Nanobody substitutions at the surface of the Doc toxin

The target is the death on curing protein (Doc toxin) from Pseudomonadota: MKNYGVRLTIEVEHDLIDLFEYIARKDSVENANYVLDKLNTLILSLEQQPERGRYLPELHKHGIKAYREVFFKPYRIIYEIIVNHVVILGCFDGRRDMKSLLERRMLR

The starting binder is a 121-residue nanobody: QWQLVESGGGLVQAGGSLRLSCTASGFTRPITVMGWYRQTAGNEREWVAFILHIGRIIYADSVEGRFTISRDNAKNTVYLQMNSLKPEDTAVYYCAAKENPRWLGVRMQYWGQGTPVTVSS

Computed backbone of the complex, before any changes:
């Protein structure tokens, strides 16, 4: 069984902290921690079989097969597989308009 | 063994200020997240302020603008400067800490004994 190295950029760490703060302020710290626990478990699970994530529908309809997602509804974890590493590119609330966010994050 | 020792609590009149401190010692691994919670009788602990592993500071809405958290890494100490205190701030204040996490949130692993703060009218 092939194991991949999962990597988070500093930008994604900020995304997760922003998400935590948002949920904690609008709901509760307990719910924020629950969501982050689930997302962390999902992110770490990409150490194995990361090809199971589907290509992003927003890009795939334009022929782009580079970025994949897995999710814990409504949150989407967007990543790419580079050799033996999984690079997490973002973690977003999928109920929001993702087009501009994806364009900014993917174009850097 | 590890310790988190809070100090600085007490009785103060509304509008006053207090400075809490919490010193971490005896840990075998680095403490990367520190912060403050508070608790009133019969209620769950609520978060107040954290300094996260990347240096980001977050405050609960109820204290933002009035409380300031800071950290002295050389002394392994975190401070909470509490200004413009209100009777609603009356609680036992707990220092909390987390080692370098596999998880990026603020689920704390270690808790101090608490320092009582009473804000009178």
């Amino acid at each position: 069984m092939k194991n991949y190295g999962v990597r988070l950029t500093i930008e994604v760490e900020h995304d997760l902290i922003d998400l935590f703060e948002y949920i904690a302020r609008k709901d509760s710290v307990e719910n924020a921690n629950y969501v982050l626990d689930k997302l962390n478990t999902l992110i770490l699970s990409l150490e194995q079989q990361p090809e199971r994530g589907r290509y992003l529908p927003e890009l795939h309809k334009h022929g782009i097969k580079a970025y994949r997602e897995v999710f814990f509804k409504p949150y989407r974890i967007i990543y790419e597989i580079i050799v033996n590493h999984v690079v997490i590119l973002g973690c977003f609330d999928g109920r929001r308009d993702m087009k501009s966010l994806l364009e900014r994050r993917m174009l850097r | 063994q590890w310790q988190l020792v809070e100090s600085g609590g007490g009785l103060v009149q509304a509008g006053g200020s207090l400075r809490l401190s919490c010193t971490a010692s005896g840990f075998t691994r680095p403490i990367t997240v520190m912060g403050w919670y508070r608790q009133t009788a019969g209620n769950e602990r609520e978060w107040v302020a954290f300094i996260l592993h990347i240096g980001r500071i977050i405050y609960a809405d109820s204290v933002e603008g009035r409380f300031t958290i800071s950290r002295d890494n050389a002394k392994n100490t975190v401070y909470l400067q509490m200004n413009s205190l209100k009777p609603e701030d009356t609680a036992v204040y707990y220092c909390a800490a987390k080692e370098n996490p596999r998880w990026l949130g603020v689920r704390m692993q270690y808790w101090g004994q608490g320092t009582p703060v009473t804000v009178s009218s």

Numbering runs sequentially along each chain and follows no antibody scheme. The site on Doc is mostly helical. The binder's CDR2 and nearby framework meet the stretch from Doc E13 to V29, where nonpolar I17 and F20 sit among charged side chains, while CDR3 reaches across to Doc N33, D37, N40 and L44. All structures and outcomes here come from computed predictions of the interface, and none is measured.

1. Q: True or false: G105N, in CDR3, is predicted to cost the starting binder some of its binding. A: False; it gains predicted binding. Glycine makes no steady contact, whereas asparagine brushes Doc N33, L36 and D37. Neighboring CDR3 residues lose some packing, so the contacts explain the gain only in part. G105N is carried forward.

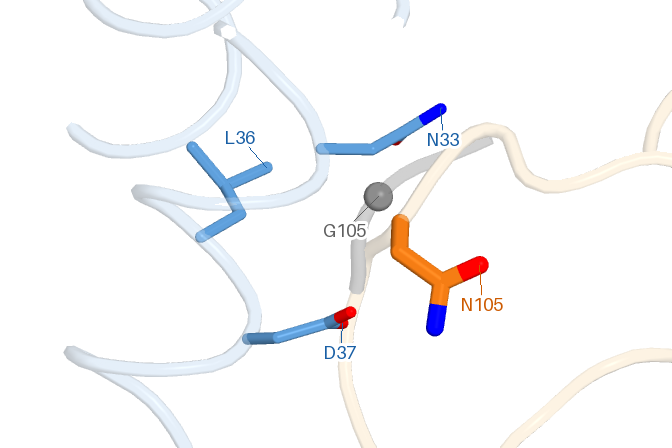
G105N is shown beside Doc N33, L36 and D37, with the old residue gray, the new one orange and the target's residues blue. In every panel, a dashed line is a polar contact in that particular model; the text follows the consensus of the predictions, so the two can differ.

2. Q: Does W103Y, in CDR3, hurt predicted binding? A: Yes, it hurts. Tryptophan rests against Doc L8 and N40, and the smaller tyrosine keeps only N40. Losing the nonpolar contact may be the cost in this setting. The binder keeps W103.

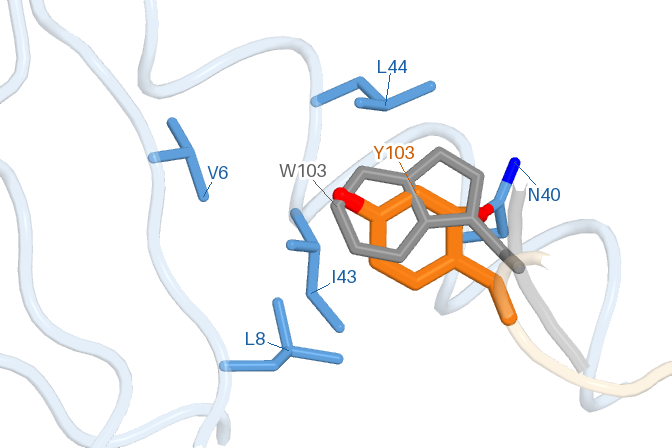
W103Y is shown with Doc L8, N40, I43 and L44.

3. Q: What is the predicted binding outcome of I58N, in CDR2? A: A large reduction. Isoleucine lies against Doc F20 and E21, and a polar amide is probably a poor partner for the F20 ring. The mutant cannot be placed reliably, so its contacts are unknown. I58 stays in the binder.

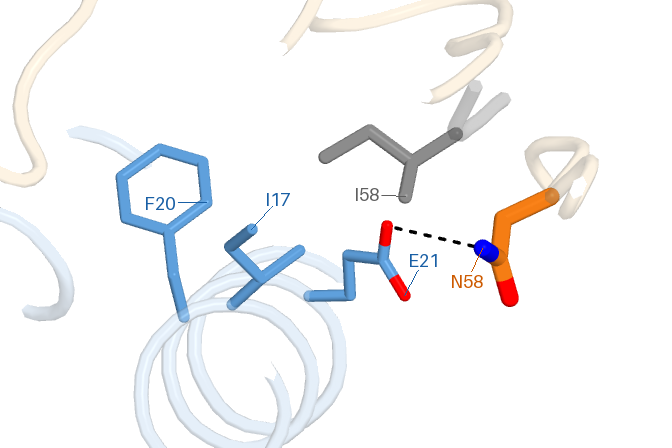
I58N is shown with Doc I17, F20 and E21.

4. Q: Does L52F, in CDR2, bring stronger predicted binding than that of the best design so far? A: Yes, stronger binding is predicted. Both side chains meet Doc I17, but the broad ring may cover it better. Binder L104 also gains contact with Doc N40, and binder R107 with Doc N33. L52F is kept alongside G105N.

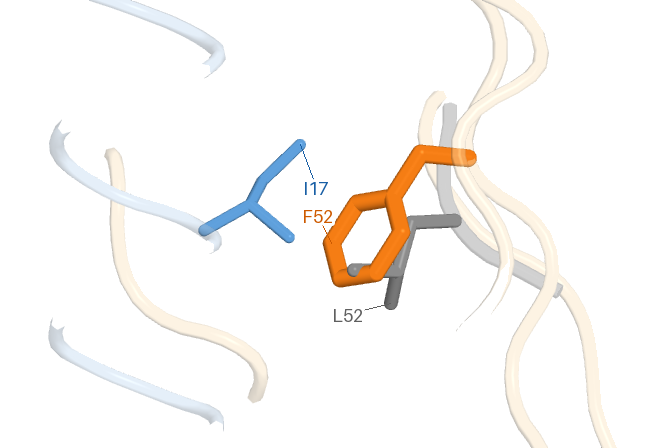
L52F is shown with Doc I17.

5. Q: Following W103Y, now with F52 in the binder, how does the mutant compare with the best design so far? A: It is predicted to bind comparably. Tyrosine trades contact with Doc N40 for L44. Here tryptophan already lacks its contact with Doc L8, which may be why replacing it costs less than in mutant 2. The substitution is not kept.

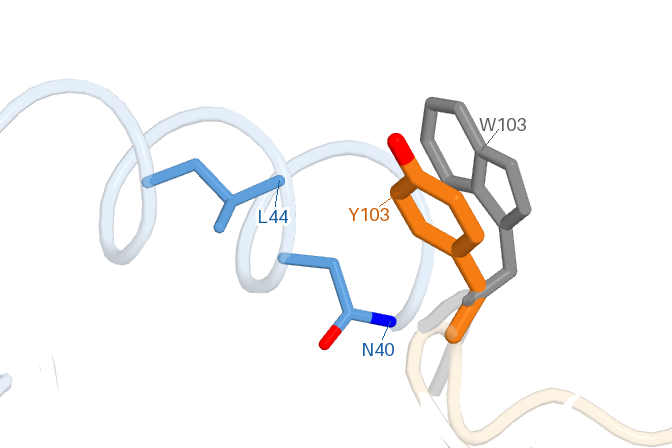
W103Y is shown with Doc N40 and L44.

6. Q: True or false: M34Y/W103I/L104F would cost the binder some predicted binding. A: False; predicted binding is retained. Binder position 34, in CDR1, has no steady target contact either way. In CDR3, I103 only grazes Doc N40, and F104 keeps Doc L16 but lets go of N40. A new hydrogen bond from binder R56 to Doc H14 may compensate, though the effects cannot be separated. None is kept.

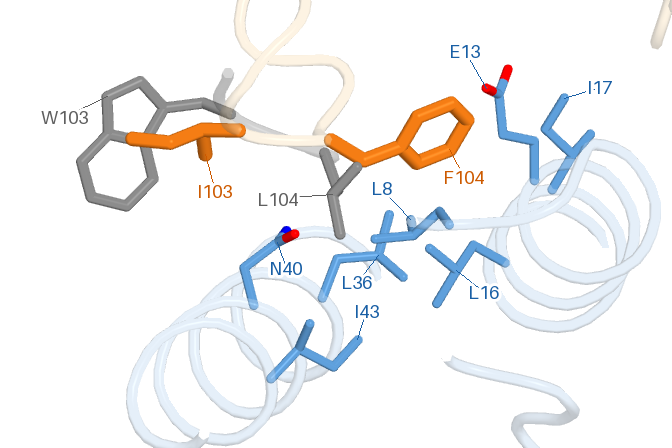
W103I/L104F is shown with Doc L8, E13, L16, L36 and N40.

7. Q: Does N105I, in CDR3, hurt predicted binding? A: Yes, it does. In the best design so far, asparagine sits against Doc N33 and D37 and hydrogen-bonds to D37. Isoleucine touches Doc N40 instead and has no side-chain donor for that bond, a likely reason for the loss. The binder keeps N105.

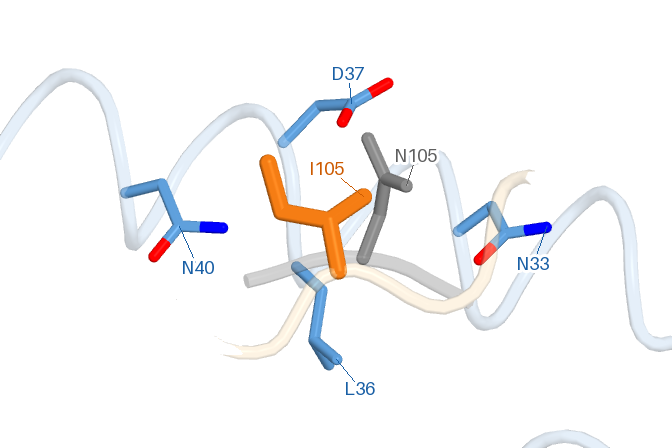
N105I is shown with Doc N33, L36, D37 and N40.

8. Q: What is the predicted binding outcome of N100R, in CDR3? A: No meaningful shift. Neither residue makes steady contact with Doc, so the added charge appears to have no partner. The substitution is set aside.

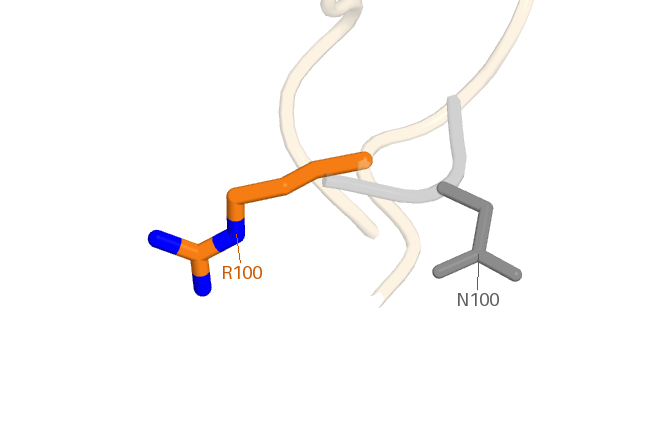
N100R is shown with no Doc residue close enough to draw.

9. Q: Does I58Y, in CDR2, bring stronger predicted binding than that of the best design so far? A: No, predicted binding weakens greatly. Tyrosine keeps Doc F20 and E21 and extends to A24 and R25, but binder W47 loses its packing with Doc A24, and binder D61 with Doc R25. Together with I58N, this suggests that the position needs both nonpolar character and a compact shape. Isoleucine stays.

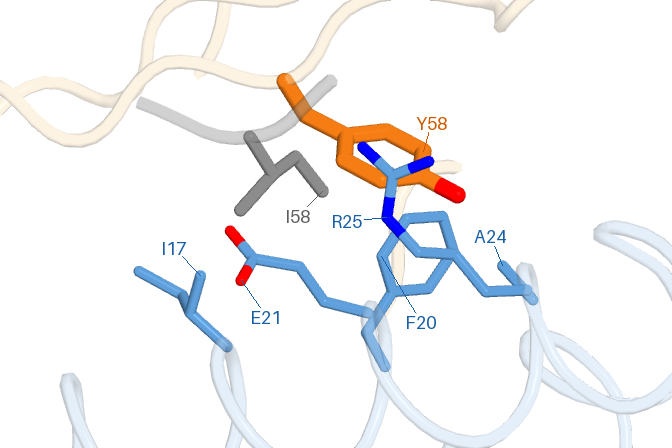
I58Y is shown with Doc F20, E21, A24 and R25.

10. Q: Following V106A, in CDR3, how does the mutant compare with the best design so far? A: It is expected to bind comparably. Alanine preserves both the contact with Doc F20 and the backbone hydrogen bond to Doc N33, so valine's extra bulk seems dispensable. With no gain, the binder keeps V106.

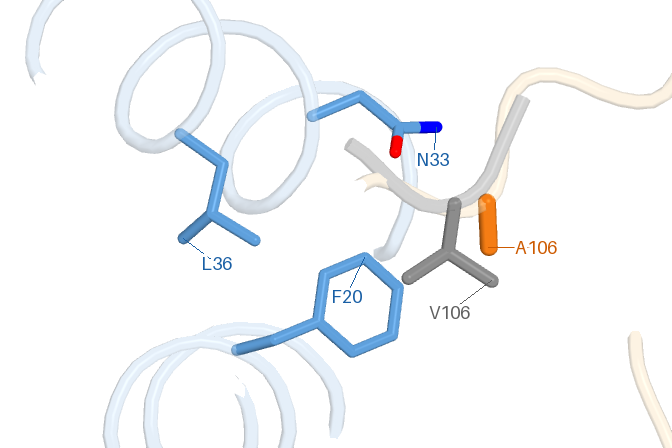
V106A is shown with Doc F20, N33 and L36.

11. Q: True or false: F50K, in CDR2, would cost the binder some predicted binding. A: True, predicted binding drops. Lysine still reaches Doc F20, but a flexible, charged chain probably suits that ring less well than another aromatic ring does. The backbone hydrogen bond from binder V106 to Doc N33 also disappears. Phenylalanine stays.

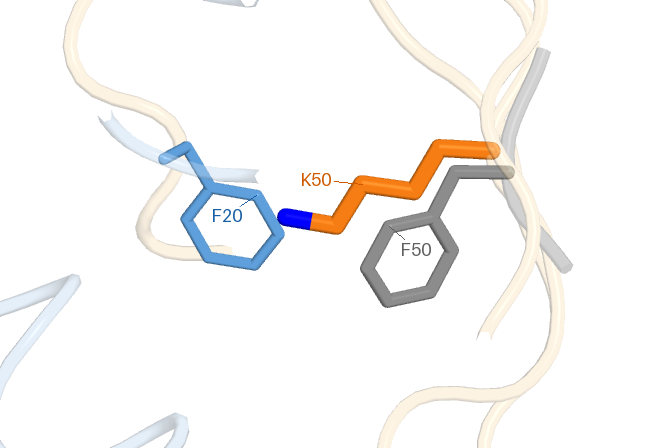
F50K is shown with Doc F20.

12. Q: Does N105K, in CDR3, hurt predicted binding? A: Yes, it hurts. Although lysine could in principle pair with Doc D37, it only skims D37 and N40, and asparagine's hydrogen bond is gone. As with N105I, the inference is that a short polar side chain fits best. Asparagine stays.

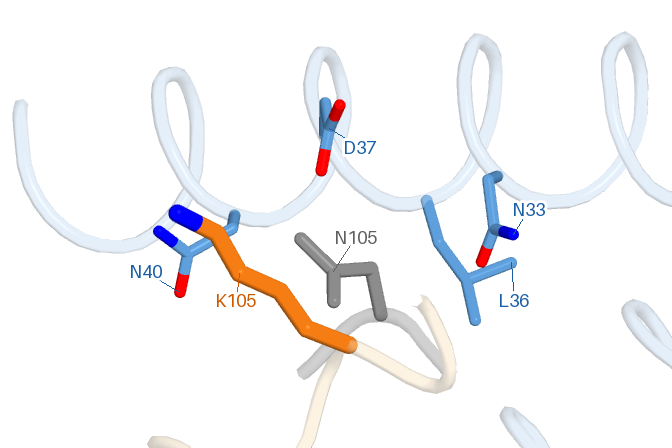
N105K is shown with Doc N33, L36, D37 and N40.

13. Q: What is the predicted binding outcome of F52M, in CDR2? A: A reduction. Methionine contacts Doc I17 just as phenylalanine does, so the partner alone does not explain it. Since leucine also trails phenylalanine, a flat, rigid ring may cover this spot better than an aliphatic chain. The binder keeps F52.

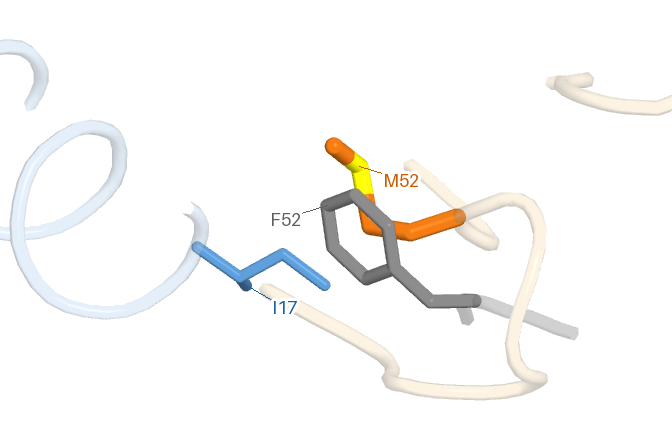
F52M is shown with Doc I17.

14. Q: Does T32Y/P101T/W103Y bring stronger predicted binding than that of the best design so far? A: Yes, stronger binding is predicted. In CDR1, Y32 lightly touches Doc E13 and I17, where threonine has no steady contact. In CDR3, position 101 has none before or after. Where W103 meets only Doc N40, Y103 lies along Doc D37, N40, T41 and L44 and hydrogen-bonds to T41, and binder R102 gains contact with Doc L44. W103Y alone gives no gain in mutant 5, so its companions seem to matter, perhaps because removing proline lets the loop resettle. No single substitution can take the credit, and all three are carried forward.

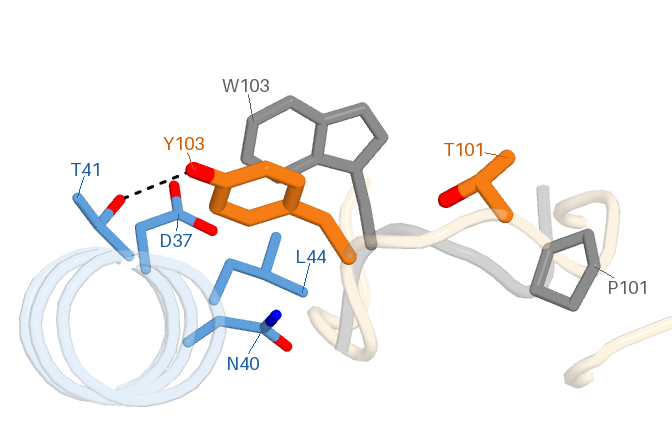
P101T/W103Y is shown with Doc D37, N40, T41 and L44.

15. Q: Following R56G/I58L/R102L, how does the mutant compare with the best design so far? A: It is predicted to bind far worse. In CDR2, glycine gives up arginine's salt bridges to Doc D18 and E21 and its packing against H14 and I17, while L58 keeps Doc F20 but swaps E21 for R25. In CDR3, L102 touches Doc L8 and L44 but loses the salt bridge to E47 and the backbone hydrogen bond to N40. Lost charge pairing is a plausible cause, but binder position 58 is sensitive too, so the blame cannot be divided. None is kept.

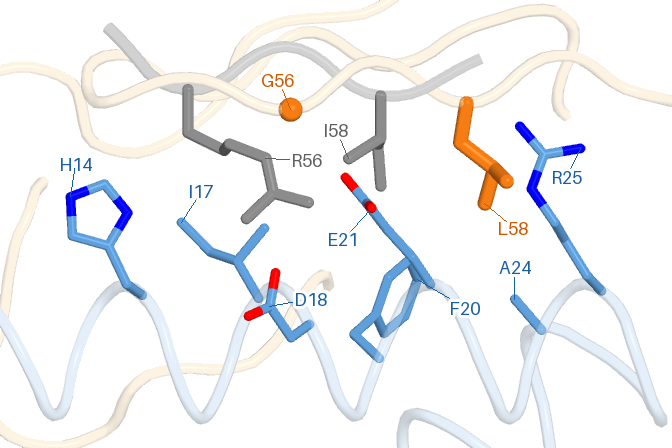
R56G/I58L is shown with Doc H14, I17, D18, F20, E21 and R25.

16. Q: True or false: Y59W/N105P/R107Y would cost the binder some predicted binding. A: True, some predicted binding is lost. In CDR2, W59 retains the backbone hydrogen bond to Doc R25. In CDR3, proline nestles against Doc N33, L36, D37 and N40 without asparagine's hydrogen bond to D37, and Y107 keeps Doc N33 but lacks arginine's salt bridge to D37. Stripping that acid of these polar partners may explain the loss, though no substitution is tested alone. All are set aside.

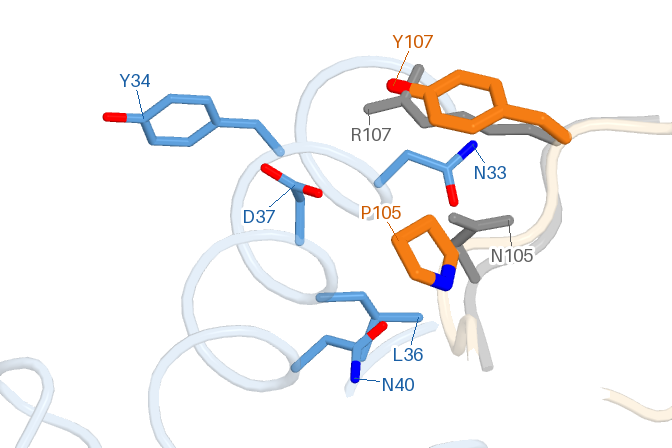
N105P/R107Y is shown with Doc N33, Y34, L36, D37 and N40.

17. Q: Does I54N, in CDR2, hurt predicted binding? A: No, it is essentially unchanged. Isoleucine rests against Doc I10, E13, H14 and I17, whereas asparagine makes only glancing contact with E13, H14 and I17. The contacts do not explain why this is tolerated. The binder keeps I54.

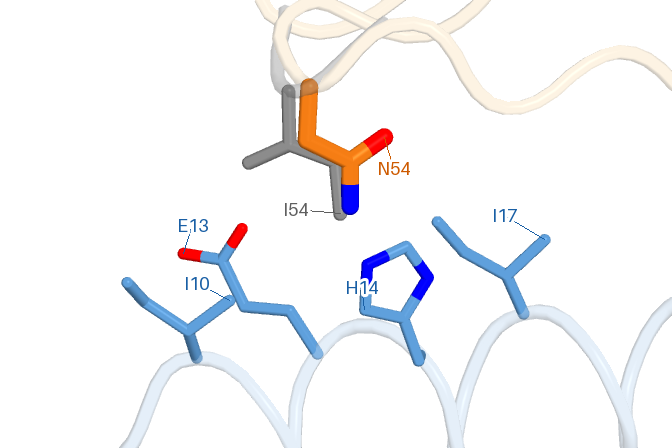
I54N is shown with Doc I10, E13, H14 and I17.

18. Q: What is the predicted binding outcome of Y59E, in CDR2? A: No meaningful shift. Both residues hydrogen-bond to Doc R25 through the backbone, which probably makes the side chain unimportant, and glutamate adds no salt bridge. Tyrosine stays.

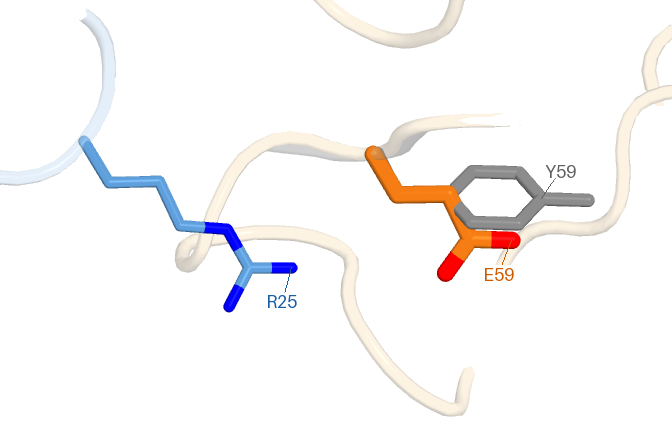
Y59E is shown with Doc R25.

The best design overall is mutant 14, which carries T32Y/L52F/P101T/W103Y/G105N. It is predicted to bind far better than the start, and its interface is modelled with confidence.

Its sequence is: QWQLVESGGGLVQAGGSLRLSCTASGFTRPIYVMGWYRQTAGNEREWVAFIFHIGRIIYADSVEGRFTISRDNAKNTVYLQMNSLKPEDTAVYYCAAKENTRYLNVRMQYWGQGTPVTVSS

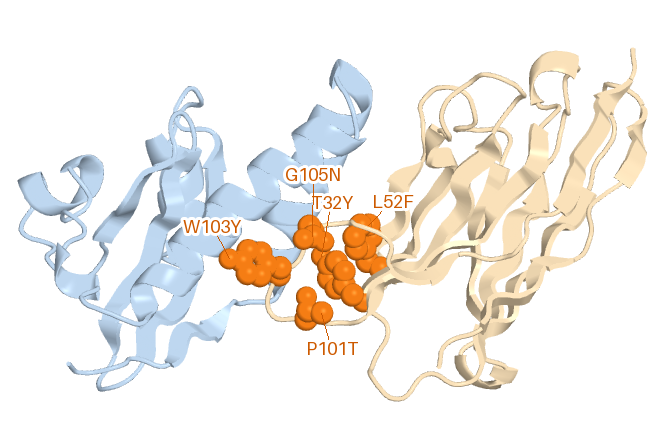
The final complex is shown with Doc pale blue, the binder pale orange and the side chains that differ from the start as orange spheres.

Against Doc, the predictions favor a nonpolar center in CDR2: aromatic rings at binder positions 50 and 52, facing Doc F20 and I17 respectively, and a compact isoleucine at 58 against Doc F20 and E21. In CDR3 they favor asparagine at 105, hydrogen-bonded to Doc D37. Tyrosine at 103, reaching Doc T41, is favored only in the company of binder Y32 and T101. Binder arginines 56, 102 and 107 pair with the target's acids and appear worth keeping, though that evidence comes from combined substitutions.

The predictions are indifferent to the single substitutions tried at binder positions 54, 59, 100 and 106. They argue most strongly against a small polar or bulky aromatic residue at 58, and also against lysine at 50, an aliphatic chain at 52, and replacements at 105 that give up the hydrogen bond to Doc D37.